# Refining a minibinder against a Bacteroides relaxase domain

The target is a relaxase/mobilization nuclease domain-containing protein from Bacteroides, possibly just one domain of it.

Target sequence: MVAKISIGSSLYGALSYNGMKMNRDEGRVLGANKIILPADGHIDIARMVENFNLFMPKMGRTKKPVLHIFLNPHPDDKLTEQQYEILAREYLDKLGFGEQPFIIYKHMDIDRHHIHIVTVNVNEQGKRLNQDFL

Starting binder, 91 residues: SEEEKEAVAKFLGFQSYEDLMEPLELPLEAESEEEAKRDVRLFFRFNLEQRGMSESTLRELDEAFAKMPTDPEEMLEEAFEFLYRLFKENQ

This is the structural model for those sequences.
Amino acid sequence: MVAKISIGSSLYGALSYNGMKMNRDEGRVLGANKIILPADGHIDIARMVENFNLFMPKMGRTKKPVLHIFLNPHPDDKLTEQQYEILAREYLDKLGFGEQPFIIYKHMDIDRHHIHIVTVNVNEQGKRLNQDFL
Amino acid sequence: SEEEKEAVAKFLGFQSYEDLMEPLELPLEAESEEEAKRDVRLFFRFNLEQRGMSESTLRELDEAFAKMPTDPEEMLEEAFEFLYRLFKENQ
């Protein structure tokens, strides 16, 4: 499995990109933590951002709090969606992000299925979490 | 202009032009210019939909993109011009 981590400032942007994939049936949410997803499947990026903000410091000084994580399983692996979610949750736990707000997406572009995770590297107390290893 | 780019970004729901361009790196890194153009269109289409734009407006975007060049810089310039016009119409 290959992992890539992108660090940025645009939470709305990371969520919009993944929302675009879901809206075209090229993506699916596999799971979430601390983020409420509407039961009717309606995508509302502004509301998702508000939800993330509930678990971030009110006076945050972190300029790039957004993590966009890309997990690419080996092509020979035949994983179910449940196995993809377990893999993503285990990865987040190893990074120390298991208690952070996050959303796990599966991208289903024509020839390659892979996982995107959107999370934040600062907690409610303003502590920046380490993401430099693994 | 820079002011127009910021207005477009805020119209689409982003905090700034920089915040809009950050996620655009993904579709712009597509394997071909045709794929990049398609993915950029779909990204803007989704964000207009999030802003409550009508299906007829979304079709206008699709039609405008069909006429744009595939060169990424020229395509983005034309896309921002279209989006700025749309922003002005929705004031």

The site centres on a helical stretch of the target bearing Tyr12, Gly13, Ser16, Tyr17 and Met20. Around it lie a loop with Ser9 and Ser10, a strand with Phe70, and a patch formed by Ile43 and Ile45. The binder approaches mainly with its second and third helices.

All structures and outcomes here are computed, not measured. Each design makes replacements in the binder and is compared with the working design, the best one so far.

## Asn47 to Leu

Binder Asn47, in helix 3, hydrogen-bonds to target Ser16. Is replacing it with Leu predicted to benefit binding?

Result: Yes, and this becomes the working design. Leu47 gives up the hydrogen bond and only grazes target Tyr12 and Ser16. Perhaps a nonpolar side chain is easier to shield from water here than an amide.

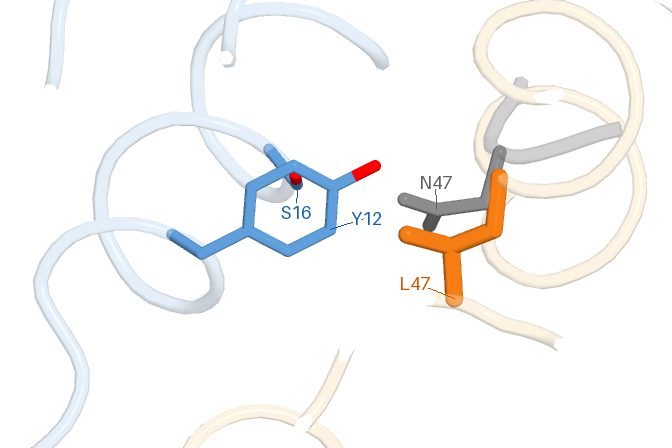
Asn47 to Leu near target Tyr12 and Ser16, with the old side chain gray, the new one orange and target residues blue. Only one of the repeated predictions is pictured each time, with dashes for its possible hydrogen bonds; only those that persist from model to model count as bonds in the text.

## Pro23 to Ile and Leu26 to Ile

In helix 2, binder Pro23 rests on target Gly13, and Leu26 on target Tyr17 and Phe70. With Ile at both positions, where is the design predicted to stand?

Result: Level with the working design, which stays. Ile23 adds target Ala14 and Ile26 adds target His68, but binder Glu22 and Gln50 each lose a hydrogen bond to the target backbone. The gains and losses may cancel.

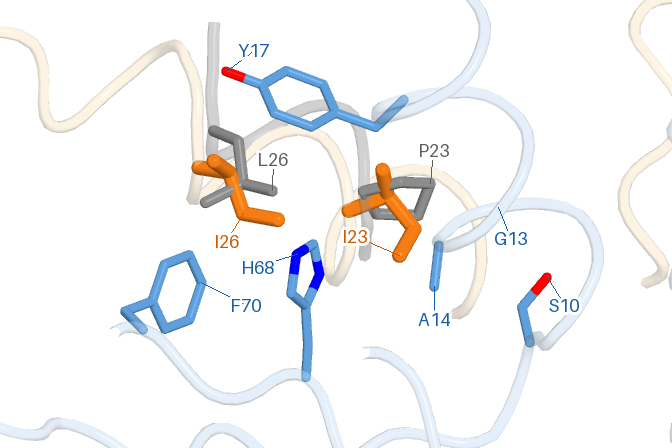
Pro23 to Ile and Leu26 to Ile beside target Gly13, Ala14, Tyr17, His68 and Phe70.

## Asp19 to Asn

Binder Asp19, in helix 2, hydrogen-bonds to target Ser9, and Asn is its uncharged counterpart. True or false: the two designs are predicted to bind about equally?

Result: False; the Asn design is predicted to bind worse. Asn19 keeps the hydrogen bond and also lies against target Ser10, so its contacts do not explain the decline.

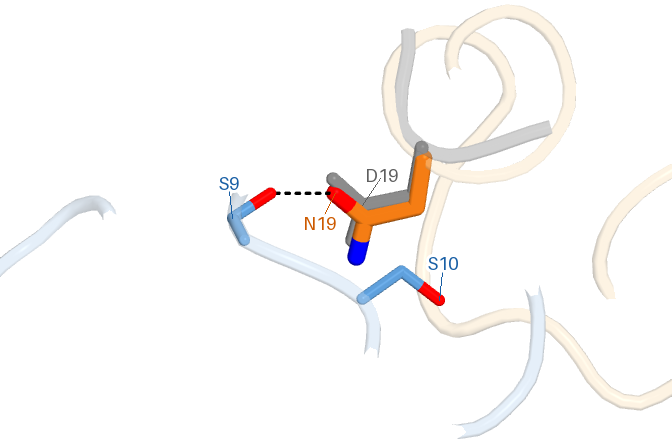
Asp19 to Asn next to target Ser9 and Ser10.

## Phe14 to Leu and Glu29 to Ala

Binder Phe14, in a loop, covers target Tyr12 and Gly13, while Glu29 in helix 2 has no lasting partner. Is a design with Leu14 and Ala29 predicted to bind worse?

Result: Yes, worse. Leu14 keeps target Tyr12 but loses Gly13, and the Ala29 backbone hydrogen-bonds to target Lys4. A flat ring may cover glycine's exposed backbone better, though either replacement could be responsible.

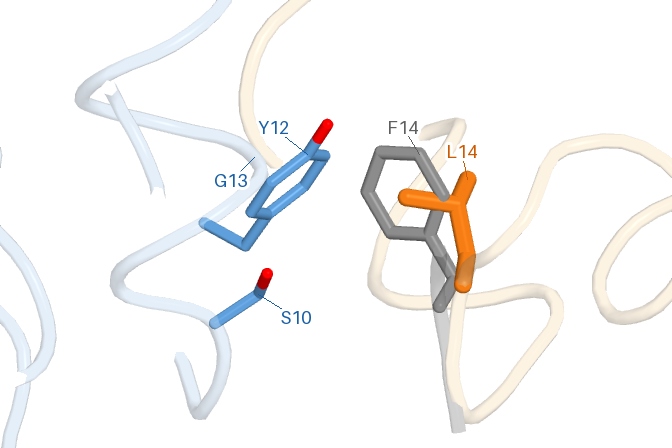
Phe14 to Leu beside target Ser10, Tyr12 and Gly13.

## Asp19 to Ala and Glu35 to Lys

Binder Asp19 still hydrogen-bonds to target Ser9, and Glu35 in helix 3 makes no steady contact. Are Ala19 and Lys35 together predicted to help?

Result: Yes, and both join the working design. Ala19 only brushes the target's serine loop. Lys35 forms a salt bridge with target Asp109 despite lying near target Lys21, and binder Asp39 now pairs with that lysine. Better charge matching is a plausible cause, but neither replacement is tested alone.

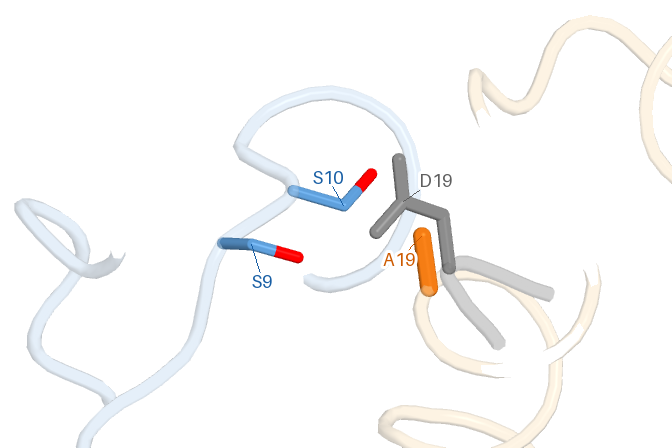
Asp19 to Ala next to target Ser9 and Ser10.

## Phe46 to Leu and Gln50 to Glu

In helix 3, binder Phe46 spans target Ser16, Gly19, Met20, Asn23, Ile43 and Ile45. Binder Gln50 hydrogen-bonds to the backbone of both isoleucines. Where do Leu46 and Glu50 put the design in predicted binding?

Result: Far behind the working design. Leu46 reaches only target Ser16, Gly19 and Met20, and Glu50 loses both hydrogen bonds. The smaller side chain probably underfills the patch, and a carboxylate cannot donate hydrogen bonds as an amide can.

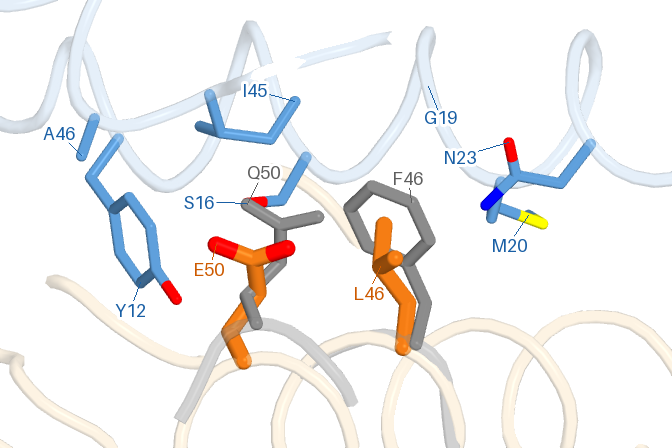
Phe46 to Leu and Gln50 to Glu among target Ser16, Gly19, Met20, Asn23 and Ile45.

## Glu22 to Arg and Arg38 to Ile

Binder Glu22, in helix 2, hydrogen-bonds to the backbone of target Ser9 and Ser10. Binder Arg38, in helix 3, forms a salt bridge with target Glu26. True or false: Arg22 and Ile38 leave predicted binding about the same?

Result: False; predicted binding is far worse. The design finds no reliable placement on the target, so its contacts cannot be read. Arg cannot accept hydrogen bonds as Glu does, and Ile cannot form a salt bridge; either loss may matter.

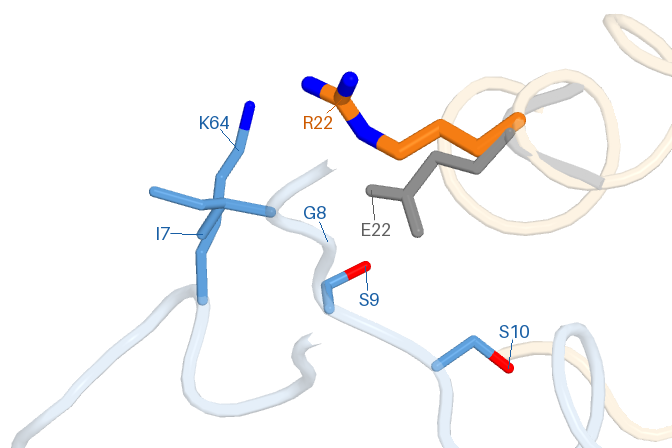
Glu22 to Arg, laid onto the earlier design's pose, near target Gly8, Ser9, Ser10 and Lys64.

## Leu12 to Met and Leu47 to Ser

Binder Leu12, in helix 1, grazes target Tyr12, and Leu47 grazes target Tyr12 and Ser16. Is the design with Met12 and Ser47 expected to bind worse?

Result: Yes, worse. Met12 touches just as lightly, while Ser47 has no steady contact. This would fit a preference for a nonpolar residue at position 47, although Met12 may contribute.

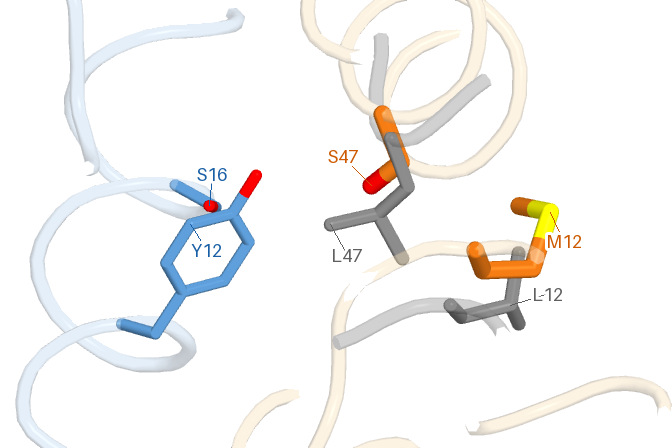
Leu12 to Met and Leu47 to Ser near target Tyr12 and Ser16.

## Glu22 to Ala and Lys35 to Leu

Binder Glu22 holds the target's Gly8 to Ser10 stretch, and Lys35 pairs with target Asp109. Can Ala22 and Leu35 be expected to benefit binding?

Result: No, the prediction is that they harm it. Ala22 makes only a backbone hydrogen bond to target Ser6, and Leu35 leans on target Ile110. These contacts apparently do not make up for the lost polar ones.

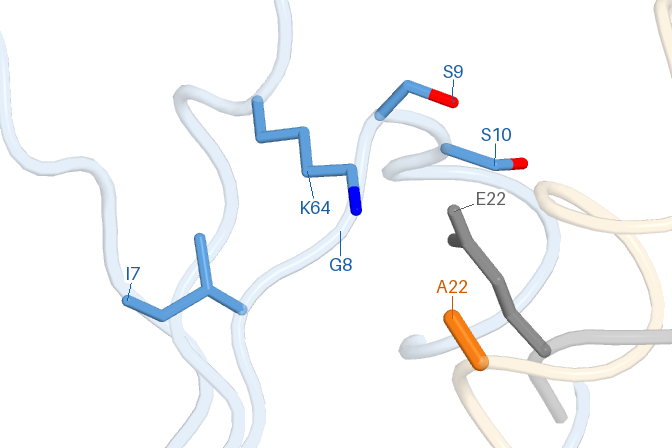
Glu22 to Ala near target Gly8, Ser9, Ser10 and Lys64.

## Phe14 to Met and Leu26 to Asn

Binder Phe14 lies on target Ser10, Tyr12 and Gly13, and Leu26 on target Tyr17 and Phe70. How does a design with Met14 and Asn26 compare in predicted binding?

Result: It falls behind the working design. Met14 keeps target Tyr12 and Gly13, while Asn26 keeps only target Phe70. A short polar amide probably suits this aromatic surface poorly, and losing the Phe14 ring may add to the cost.

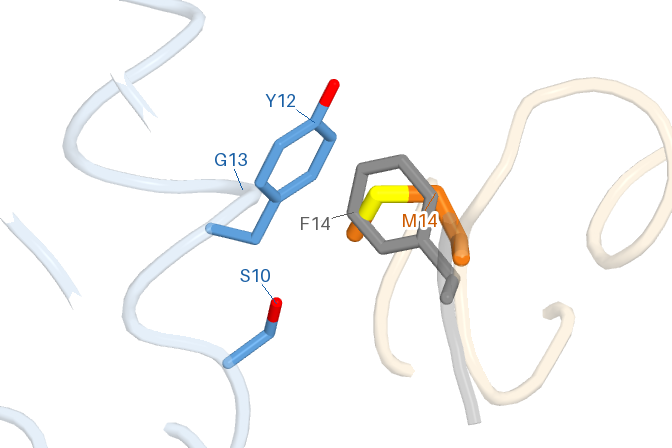
Phe14 to Met beside target Ser10, Tyr12 and Gly13.

## Leu47 to Phe

Binder Leu47 makes only light contact with target Tyr12 and Ser16. True or false: the larger Phe is predicted to bind about equally?

Result: False; it is predicted to bind far worse, with no dependable docking position. Taken with Asn and Ser, this suggests that position 47 favors a nonpolar side chain but lacks room for a ring.

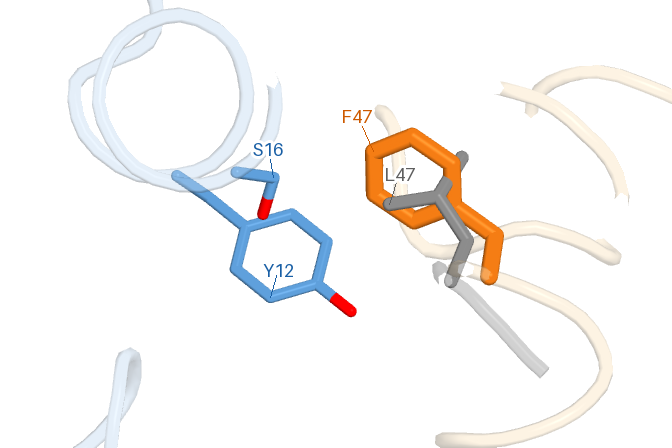
Leu47 to Phe near target Tyr12 and Ser16.

## Leu26 to Ile and Pro27 to Ala

Binder Leu26 sits against target Tyr17 and Phe70, and neighbouring Pro27 also meets target Tyr17. Is the design with Ile26 and Ala27 predicted to bind worse?

Result: No, better, and it becomes the working design. Ile26 adds target His68, Ala27 only skims target Tyr17, and binder Glu29 gains a salt bridge with target Lys4. Removing a proline may relax helix 2. Ile26 brought no gain alongside Ile23, so it cannot be credited alone.

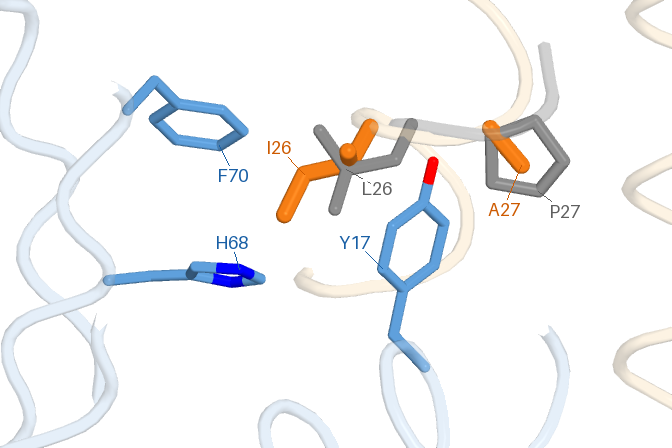
Leu26 to Ile and Pro27 to Ala against target Tyr17, His68 and Phe70.

## Ile26 to Arg and Phe46 to Thr

Binder Ile26 contacts target Tyr17, His68 and Phe70, while Phe46 stretches from target Ser16 to Ile45. Are Arg26 and Thr46 predicted to be beneficial?

Result: No, they are predicted to be strongly detrimental. Arg26 hydrogen-bonds to target Ser6 and His68 but leaves Phe70. Thr46 hardly reaches the target, and binder Gln50 loses its bonds to the target backbone. Shrinking position 46 is again a likely cause, though it is never tested alone.

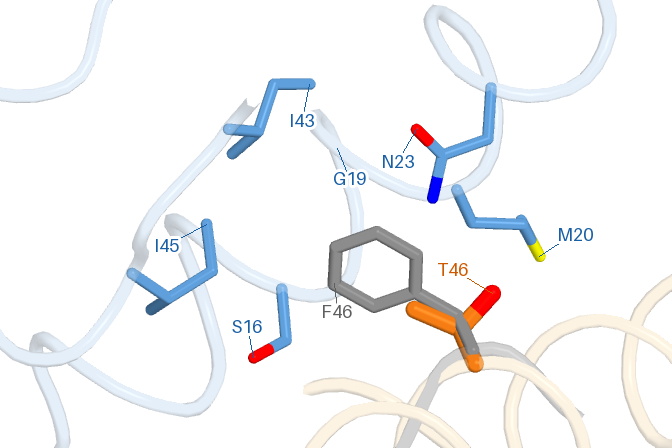
Phe46 to Thr among target Ser16, Gly19, Met20, Asn23, Ile43 and Ile45.

## Leu86 to Ile

Binder Leu86, in helix 5, has no steady contact with the target. Where does Ile at this position stand in predicted binding?

Result: Level with the working design, which is kept. Ile86 makes no contact either, so this mild replacement presumably leaves the interface undisturbed.

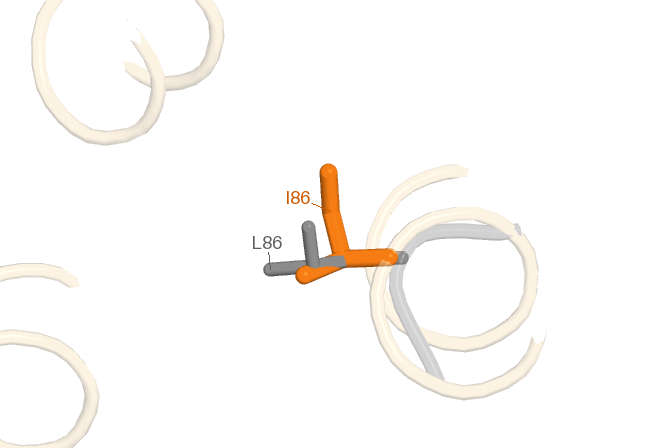
Leu86 to Ile, with no target residue close enough to be drawn.

## Ile26 to Leu and Phe43 to Trp

Binder Ile26 meets target Tyr17, His68 and Phe70, and Phe43 in helix 3 lies on target Ser16, Tyr17 and Met20. True or false: Leu26 and Trp43 leave predicted binding about the same?

Result: False; it is predicted to be far worse. Trp43 keeps all three partners and adds a hydrogen bond to target Ser16, while Leu26 loses target Tyr17. The contacts hardly explain so large a drop. Since Leu26 served in earlier working designs, crowding by Trp is a reasonable guess.

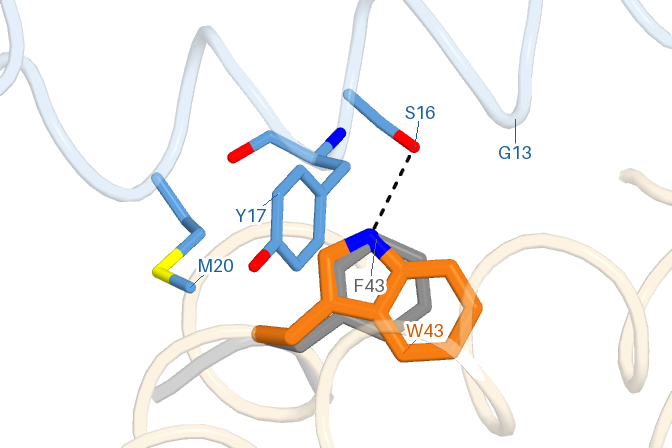
Phe43 to Trp against target Gly13, Ser16, Tyr17 and Met20.

## Pro23 to Ile and Leu42 to Phe

Binder Pro23 rests on target Gly13, and Leu42 in helix 3 on target Met20 and Arg24. Is the design with Ile23 and Phe42 predicted to bind worse?

Result: No, the two are comparable, and the working design stays. Ile23 adds target Ala14 and Tyr17, and Phe42 keeps the same partners. Binder Glu22 loses part of its hold on the serine loop, which may offset the extra packing.

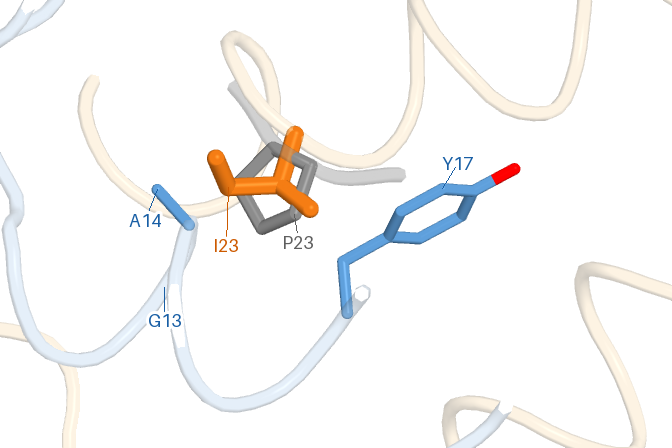
Pro23 to Ile beside target Gly13, Ala14 and Tyr17.

## The best design

The best design carries Asp19 to Ala, Leu26 to Ile, Pro27 to Ala, Glu35 to Lys and Asn47 to Leu. It is predicted to bind far better than the starting binder, with a confidently modelled interface.

Final sequence: SEEEKEAVAKFLGFQSYEALMEPLEIALEAESEEKAKRDVRLFFRFLLEQRGMSESTLRELDEAFAKMPTDPEEMLEEAFEFLYRLFKENQ

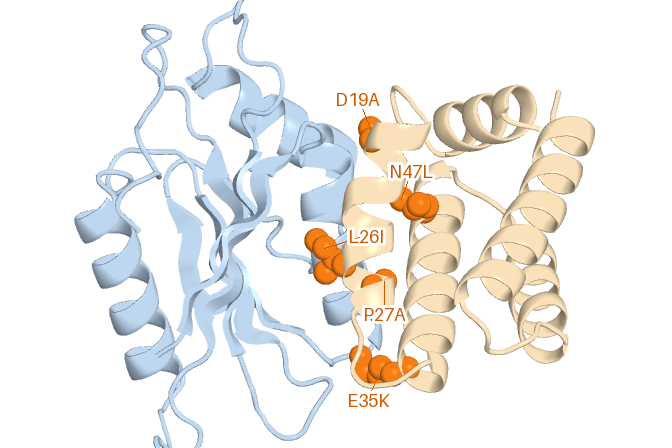
The whole final complex, with the target pale blue, the binder pale orange and side chains that differ from the start as orange spheres.

## What this target wants from a binder

The predictions favor a nonpolar centre with carefully sized side chains. Binder Phe43 and Phe46 cover the target helix around Ser16 and Met20, Phe14 covers target Tyr12 and Gly13, and Ile26 meets target Tyr17, His68 and Phe70. Position 47 does best with the medium-sized Leu.

Around that centre, they favor matched polar partners: binder Glu22 at the target's serine loop and Gln50 at the backbone of target Ile43 and Ile45. Binder Glu29, Lys35, Arg38 and Asp39 pair with target Lys4, Asp109, Glu26 and Lys21, respectively. Ala serves at binder positions 19 and 27, while 23, 42 and 86 tolerate the nonpolar replacements tried.

The predictions argue against Phe at binder position 47 and Asn at 19. Less certainly, because these replacements came in pairs, they also discourage smaller residues at 46, Trp at 43, polar residues at 26, and giving up Phe14, Glu22 or Gln50.